# Reworking a minibinder against an AbiEii/AbiGii family toxin

The target, a Bacillota nucleotidyl transferase of the AbiEii/AbiGii toxin family, or possibly one domain of it: MESVLSEKLHTILVRAENNSRSKDYYDIYTILNKQLEKIDFEDLKVAVSLTFRYRQTVISKERAVEIINLIKLDEAIRDRWDRYQKKNPYAKGINFELVIETIYKLINEVM

The starting binder, 63 residues long: NSWEEYGVTTEEVFRYFPRMFKKAIARLVDAIENGDSKKTIEKARSDLEYLIPIYLDFLRSLQ

Computed backbone of the complex, before any changes:
């Protein structure tokens, strides 16, 4: 679970506004909000560090926040999320603002 | 150019990997013993396969 979250966070930050995969946003939200008791945040911080080192990605916390700010304002990502929700009833009720807030919190905890 | 540039100590990594390998192996064994689908077994295996190259990279960094 921690390794899955670390890969999803890495993908979101690296692809930034070019990430067309709404499922990445859904997965990160649901794991952190529906399976929180199964997450060891000490292990998650280590998992994130290991993933970023293995993939040779250097992104500061400040830069990560800037990237999420860009994603938040991206109309194409928002439009894809709306279509994803229409096609996937299990994602209804999860507005994109909640997803973005979850990612900010994750960044603050592990970066 | 150590693990500290990424905000983690080698001691933390040494504690992390035994726990993660144990979890991944247990999930794979449980999937096989419960007769879960091939897809479920492959997913459990891929979690283990994700950890191996990262651990090898860590070990190599220690010389």
């Amino acid at each position: 679970m921690e390794s899955v979250l670390s890969e999803k966070l890495h993908t979101i930050l690296v692809r930034a506004e070019n990430n067309s995969r709404s499922k990445d946003y859904y997965d990160i939200y649901t794991i952190l909000n529906k399976q929180l008791e199964k997450i060891d945040f000490e292990d998650l911080k280590v998992a994130v560090s290991l993933t970023f080192r293995y993939r040779q990605t250097v992104i500061s916390k400040e830069r990560a926040v800037e990237i999420i700010n860009l994603i938040k304002l991206d109309e194409a990502i928002r439009d894809r999320w709306d279509r994803y929700q229409k096609k996937n009833p299990y994602a209804k009720g999860i507005n994109f603002e909640l997803v973005i807030e979850t990612i900010y919190k994750l960044i603050n905890e592990v970066m | 150019n150590s693990w500290e540039e990424y905000g983690v100590t080698t001691e933390e990594v040494f504690r992390y990997f035994p726990r993660m390998f144990k979890k991944a192996i247990a999930r794979l064994v449980d999937a096989i013993e419960n007769g879960d689908s091939k897809k479920t077994i492959e997913k459990a295996r891929s979690d283990l396969e994700y950890l191996i190259p990262i651990y090898l990279d860590f070990l190599r960094s220690l010389q």

The target site is mostly helical, comprising E2, S3, E7, E42, D43, the stretch from K45 to R55, and V110, with T57, I59 and M111 in loops. All structures and binding outcomes here come from computation, and none is a laboratory measurement. The starting binder has no reliable pose. Each step alters the best binder so far, the incumbent.

## A to K at position 24, P to A at position 53

Against the starting design, this pair is predicted to bind more strongly, and it becomes the incumbent. A pose emerges: K24 in the binder's first helix hydrogen-bonds to target S3, and A53 in the second packs against target Y54. Removing a proline plausibly steadies that helix, though either change could be responsible.

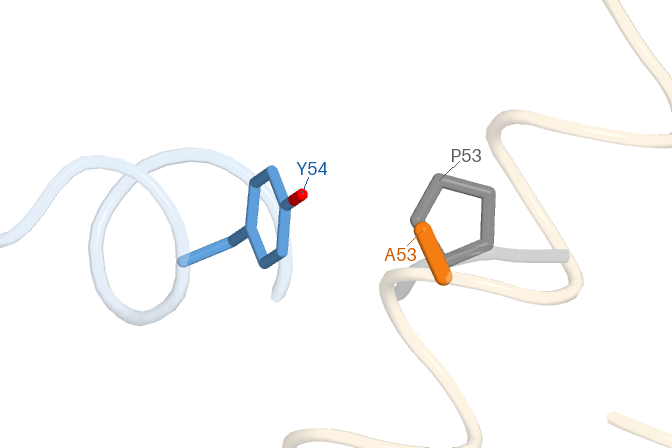
P to A at position 53 beside target Y54, with the old side chain gray, the new one orange and target residues blue. Throughout, dashed lines are the polar contacts of just the one model drawn; only those that persist from model to model count as bonds in the text.

## V to L at position 13, F to Y at position 17

This variant shows reduced predicted binding and is dropped. V13 and F17, both in the first helix, rest on target L50; with the replacements, the pose becomes uncertain. Extra bulk or a hydroxyl may fit poorly around that leucine.

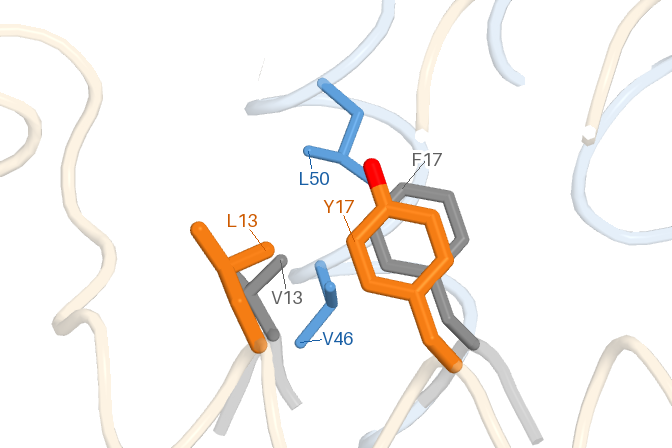
V to L at position 13 and F to Y at position 17, with target V46 and L50.

## V to F at position 13

The phenylalanine variant is predicted to bind less tightly, so valine stays. This change alone is enough to lose the defined pose, suggesting little spare room where V13 meets target L50.

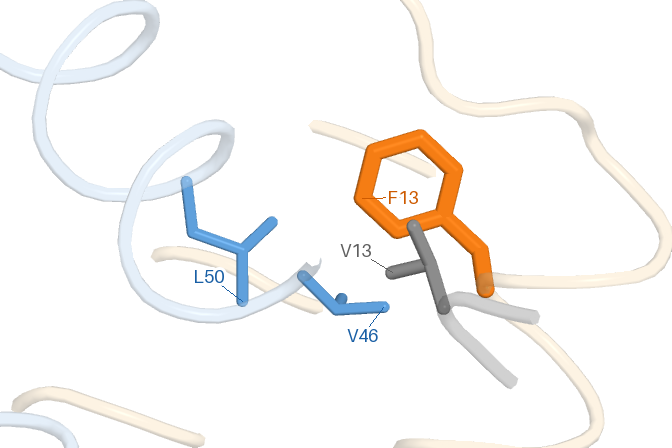
V to F at position 13, with target V46 and L50.

## R to Y at position 27

Predicted binding is likely equal to the incumbent's, and the change is not kept. R27, in the first helix, only grazes target M1, and tyrosine finds no lasting partner, so little seems to be at stake.

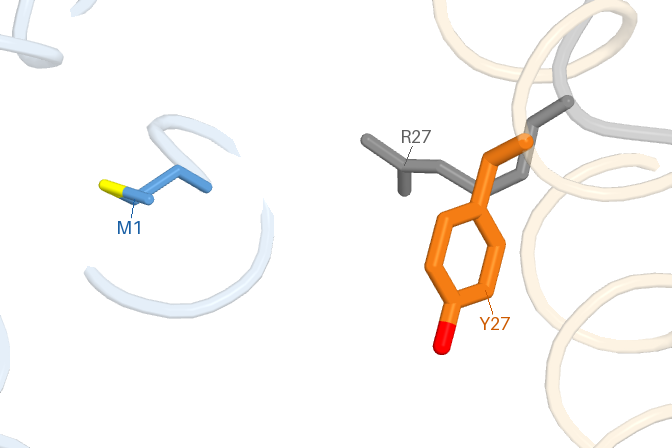
R to Y at position 27, with target M1.

## E to L at position 5, E to Q at position 12

Compared with the incumbent, the pair comes out stronger in prediction and is carried forward. Loop residue 5 loses a glancing contact with target V58, while Q12 in the first helix brushes target V46 as the glutamate did. The gains lie elsewhere: binder S2 hydrogen-bonds to target R53, V8 packs on target K45, and R15 pairs with target E42, although binder Y6 leaves target V58. Shedding two negative charges may help the binder settle near the target's acidic residues.

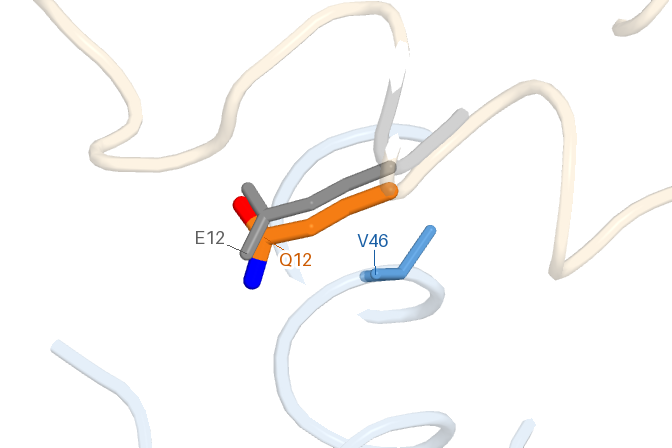
E to Q at position 12, with target V46.

## F to L at position 17

The leucine variant shows weaker modelled binding and is set aside. L17 still packs on target L50, and binder Y6 even regains target V58, so the contacts do not explain the loss. Perhaps leucine fills the space less completely than a ring.

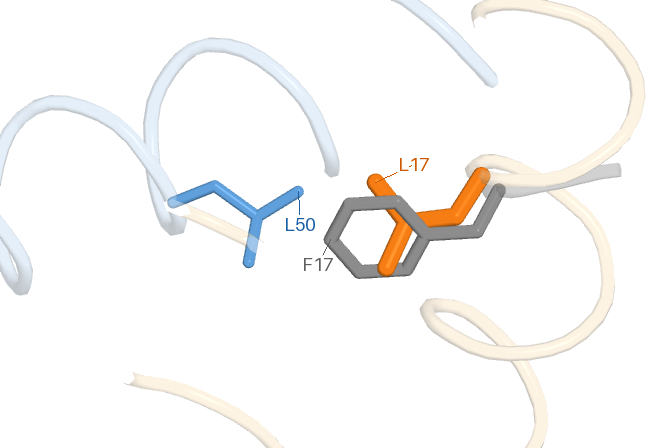
F to L at position 17, with target L50.

## Y to R at position 50

This binder is expected to hold the target less tightly, and the incumbent stands. Y50, in the second helix, hydrogen-bonds to target E7 and R55 and packs on target E7 and Y54. Arginine gives all that up and puts a positive charge near target R55, probably adding repulsion.

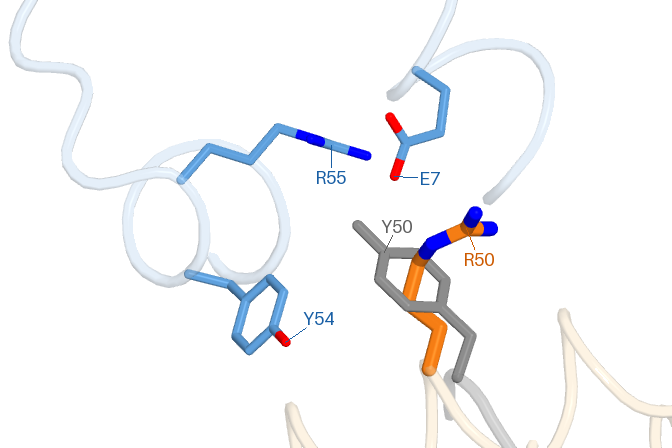
Y to R at position 50, with target E7, Y54 and R55.

## R to G at position 19, Y to F at position 50

Predicted binding is likely far worse, and neither change is kept. No dependable pose remains. Glycine removes the first helix's salt bridge from R19 to target D43 and may loosen that helix, while phenylalanine lacks the hydroxyl for bonding to target E7 and R55. Their shares of the loss cannot be separated.

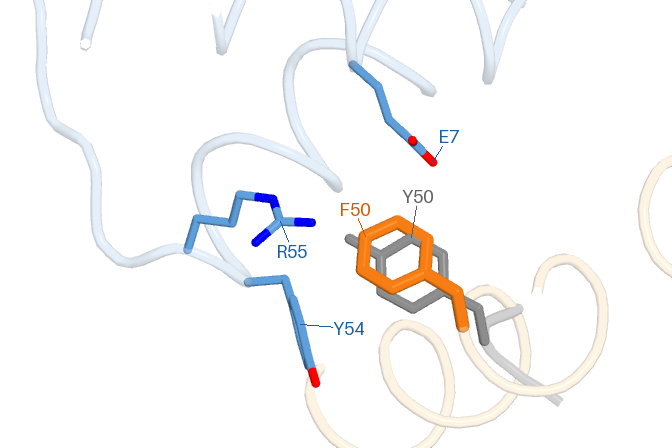
Y to F at position 50, with target E7, Y54 and R55.

## F to W at position 17

Tryptophan versus the incumbent's phenylalanine is weaker in prediction, and is discarded. W17 keeps no stable contact with target L50 or its neighbours. Since leucine also loses ground, the position appears to select for shape as well as hydrophobicity.

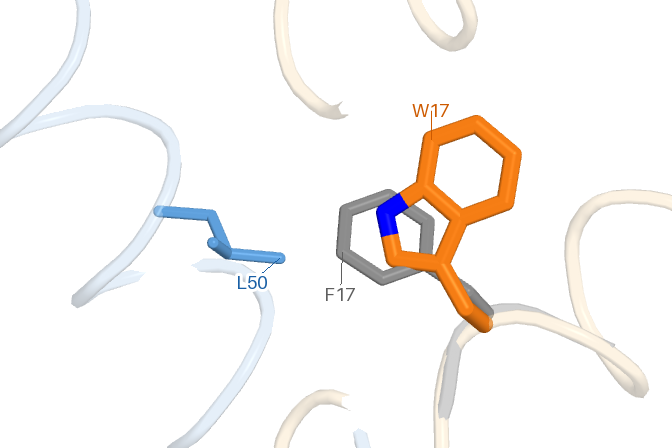
F to W at position 17, with target L50.

## D to N at position 57

The asparagine variant shows greatly improved predicted binding and takes over as incumbent. Both residues pack on target Y54 from the second helix, but the binder's N-terminal loop shifts. L5 now makes a backbone hydrogen bond to target S49 and packs on target F52 and R53, while binder Y6 gives up its own contacts of that kind with target S49 and R53. A neutral amide may sit better against the aromatic ring than a carboxylate, though its link to the loop's movement is unclear.

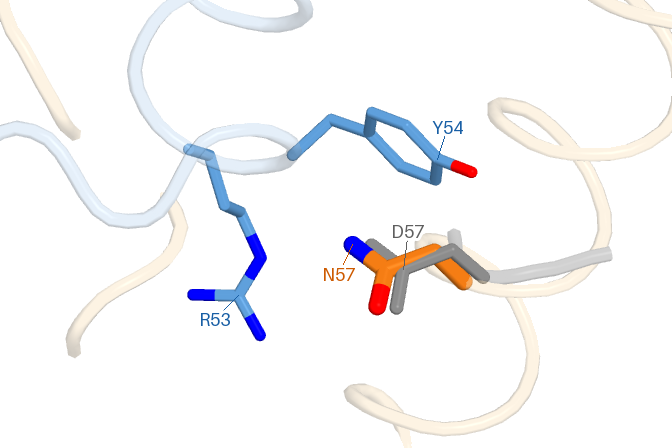
D to N at position 57, with target R53 and Y54.

## E to L at position 4, R to E at 27, N to H at 57, R to E at 60

Together these are predicted to bind more tightly, and all four are carried forward. H57 packs on target R53 as well as Y54. In the loop, L4 lightly touches target S49 and L50, where glutamate had no regular contact, and binder W3 trades packing on target L50 for a backbone hydrogen bond to target R53. Helical positions 27 and 60 stay clear of the target. No single change can claim the gain.

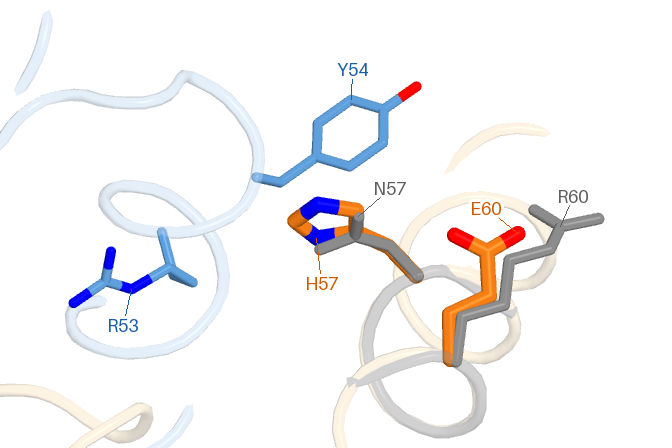
N to H at position 57 and R to E at position 60, with target R53 and Y54.

## D to N at position 30, H to N at position 57

Modelled binding is likely level with the incumbent's, which stays. Position 30, in the first helix, has no consistent target contact either way. N57 retains target Y54 but loses target R53, suggesting that histidine's extra contact is not essential.

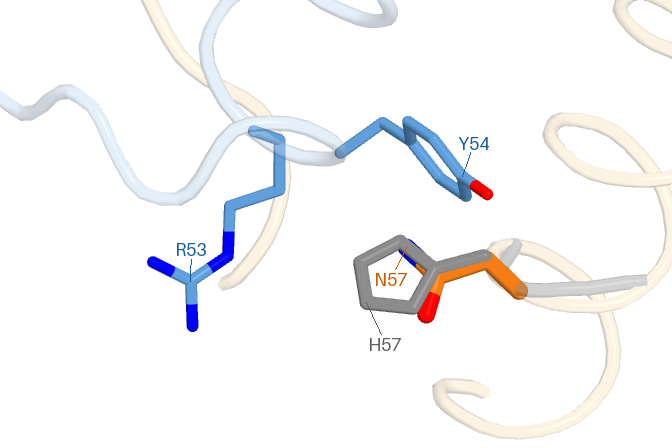
H to N at position 57, with target R53 and Y54.

## Y to F at position 16, K to R at position 23

Set against the incumbent, these first-helix changes are about equivalent in prediction and are not adopted. F16 covers target D43, V46, A47 and L50 as tyrosine does, and R23 preserves the salt bridge to target E2. The ring and the positive charge seem to be what count.

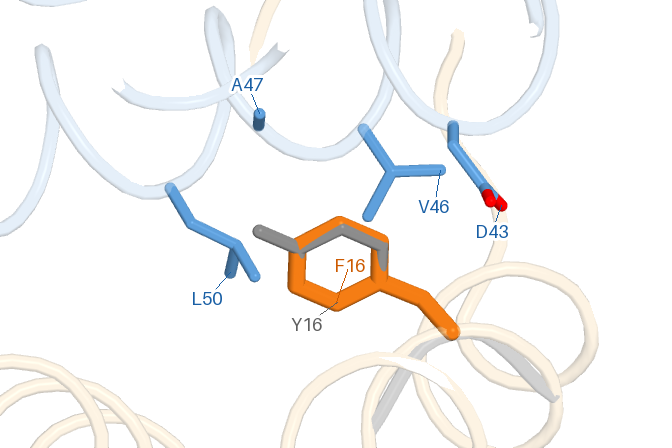
Y to F at position 16, with target D43, V46, A47 and L50.

## E to L at position 49

The variant shows essentially unchanged predicted binding, and glutamate stays. Neither side chain engages the target from this spot on the second helix, so the added hydrophobic surface has no partner there.

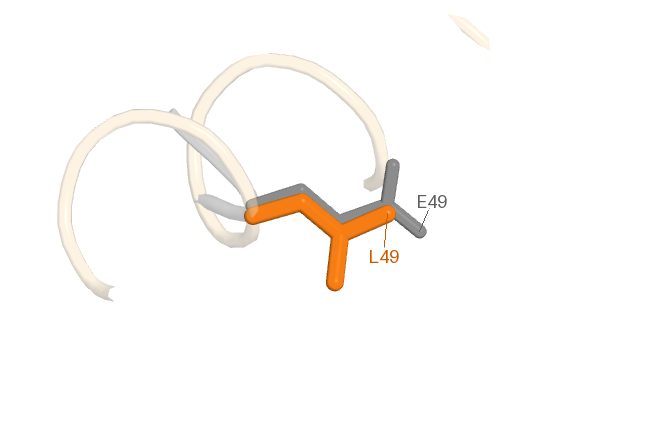
E to L at position 49, with no target residue near enough to draw.

## R to F at position 15, Y to N at position 16

This binder is predicted to bind much less tightly and is rejected. F15 forfeits the salt bridge to target E42. N16 hydrogen-bonds to target D43 and packs on target E42 and V46, but no longer reaches target A47 or L50. Binder V13 and R19 gain contacts, including an R19 salt bridge to target D40, while W3, L5 and Y6 each lose one. The first helix apparently slips, disturbing the loop too.

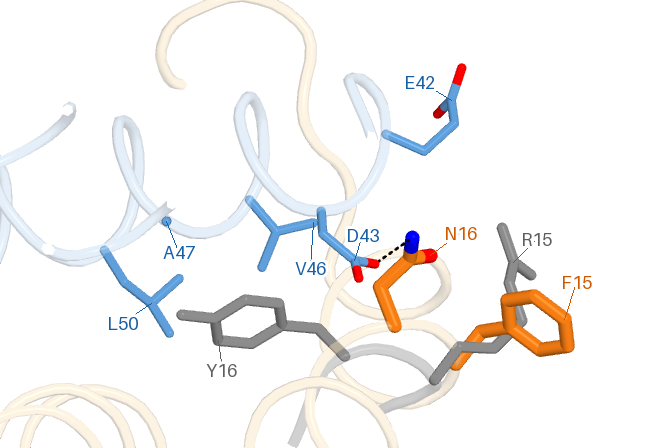
R to F at position 15 and Y to N at position 16, with target E42, D43, V46, A47 and L50.

## L to P at position 4, H to D at position 57

Predicted binding is likely worse, so the incumbent remains, even though D57 forms a salt bridge to target R53 and still packs on target Y54. P4 only skims target S49; binder W3 loses its backbone bond to target R53, and Y6 its packing on target S49. Proline may constrain the loop, and aspartate has already fared worse than asparagine at 57, so both are suspects.

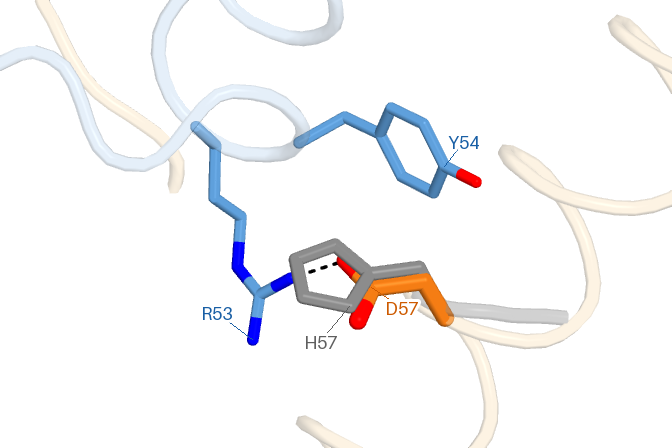
H to D at position 57, with target R53 and Y54.

## W to Y at position 3, Y to F at position 6

Relative to the incumbent, these loop changes are far weaker in prediction and are dropped. Y3 loses tryptophan's packing and backbone bond with target R53. F6 still packs on target V48, S49, F52 and M111, but cannot hydrogen-bond to the backbone of target I59. Despite a few new first-helix contacts, binder L5 leaves target S49 and Y16 leaves target A47 and L50, suggesting that the loop helps position the helix.

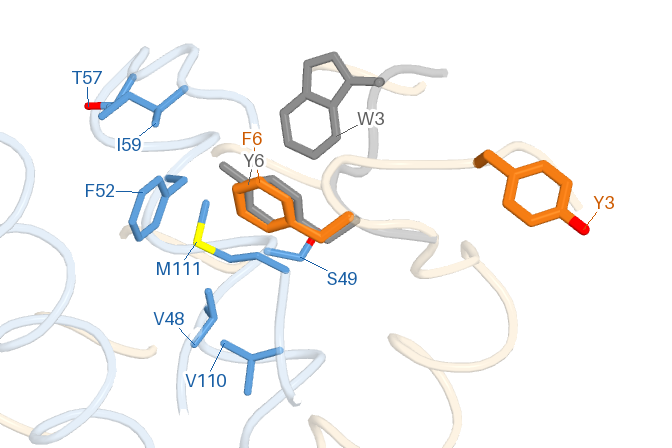
W to Y at position 3 and Y to F at position 6, with target V48, S49, F52, T57, I59, V110 and M111.

## What this target wants

The best design is the incumbent from step 11: NSWLLYGVTTEQVFRYFPRMFKKKIAELVDAIENGDSKKTIEKARSDLEYLIAIYLHFLESLQ

It carries L4, L5, Q12, K24, E27, A53, H57 and E60, has a confidently modelled interface, and is predicted to bind far better than the start.

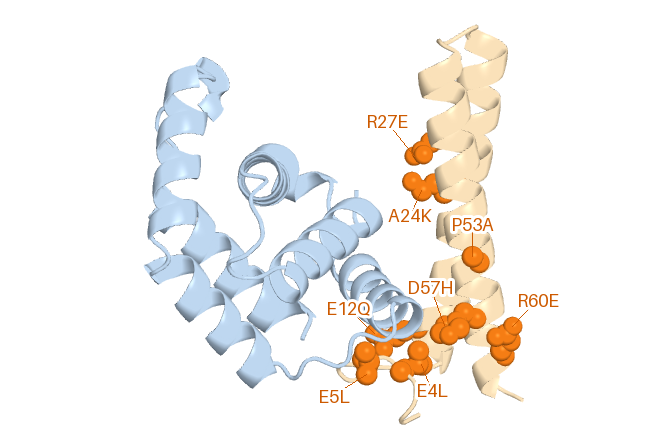
The final complex, target pale blue and binder pale orange, with side chains that differ from the start as orange spheres.

The predictions favor a closely fitted hydrophobic cluster around target L50: a small valine at binder position 13, phenylalanine at 17 and an aromatic ring at 16, joined by I54 and F58, which go untested. Beside it, they favor positive charges at 15, 19 and 23, facing target E42, D43 and E2.

Around target Y54, the preferred binder has tyrosine at 50, bonding to target E7 and R55, alanine at 53, and asparagine or histidine at 57. In the loop, W3 and L5 hold target R53, V8 lies on target K45, V46 and S49, and Y6 combines packing with a hydrogen bond to target I59. Several of these preferences rest on combined changes, while positions 27, 30 and 49 look tolerant.

The predictions argue against extra bulk at 13, a different shape at 17, arginine at 50, aspartate at 57, and combinations that strip away the salt bridges or the loop's anchors.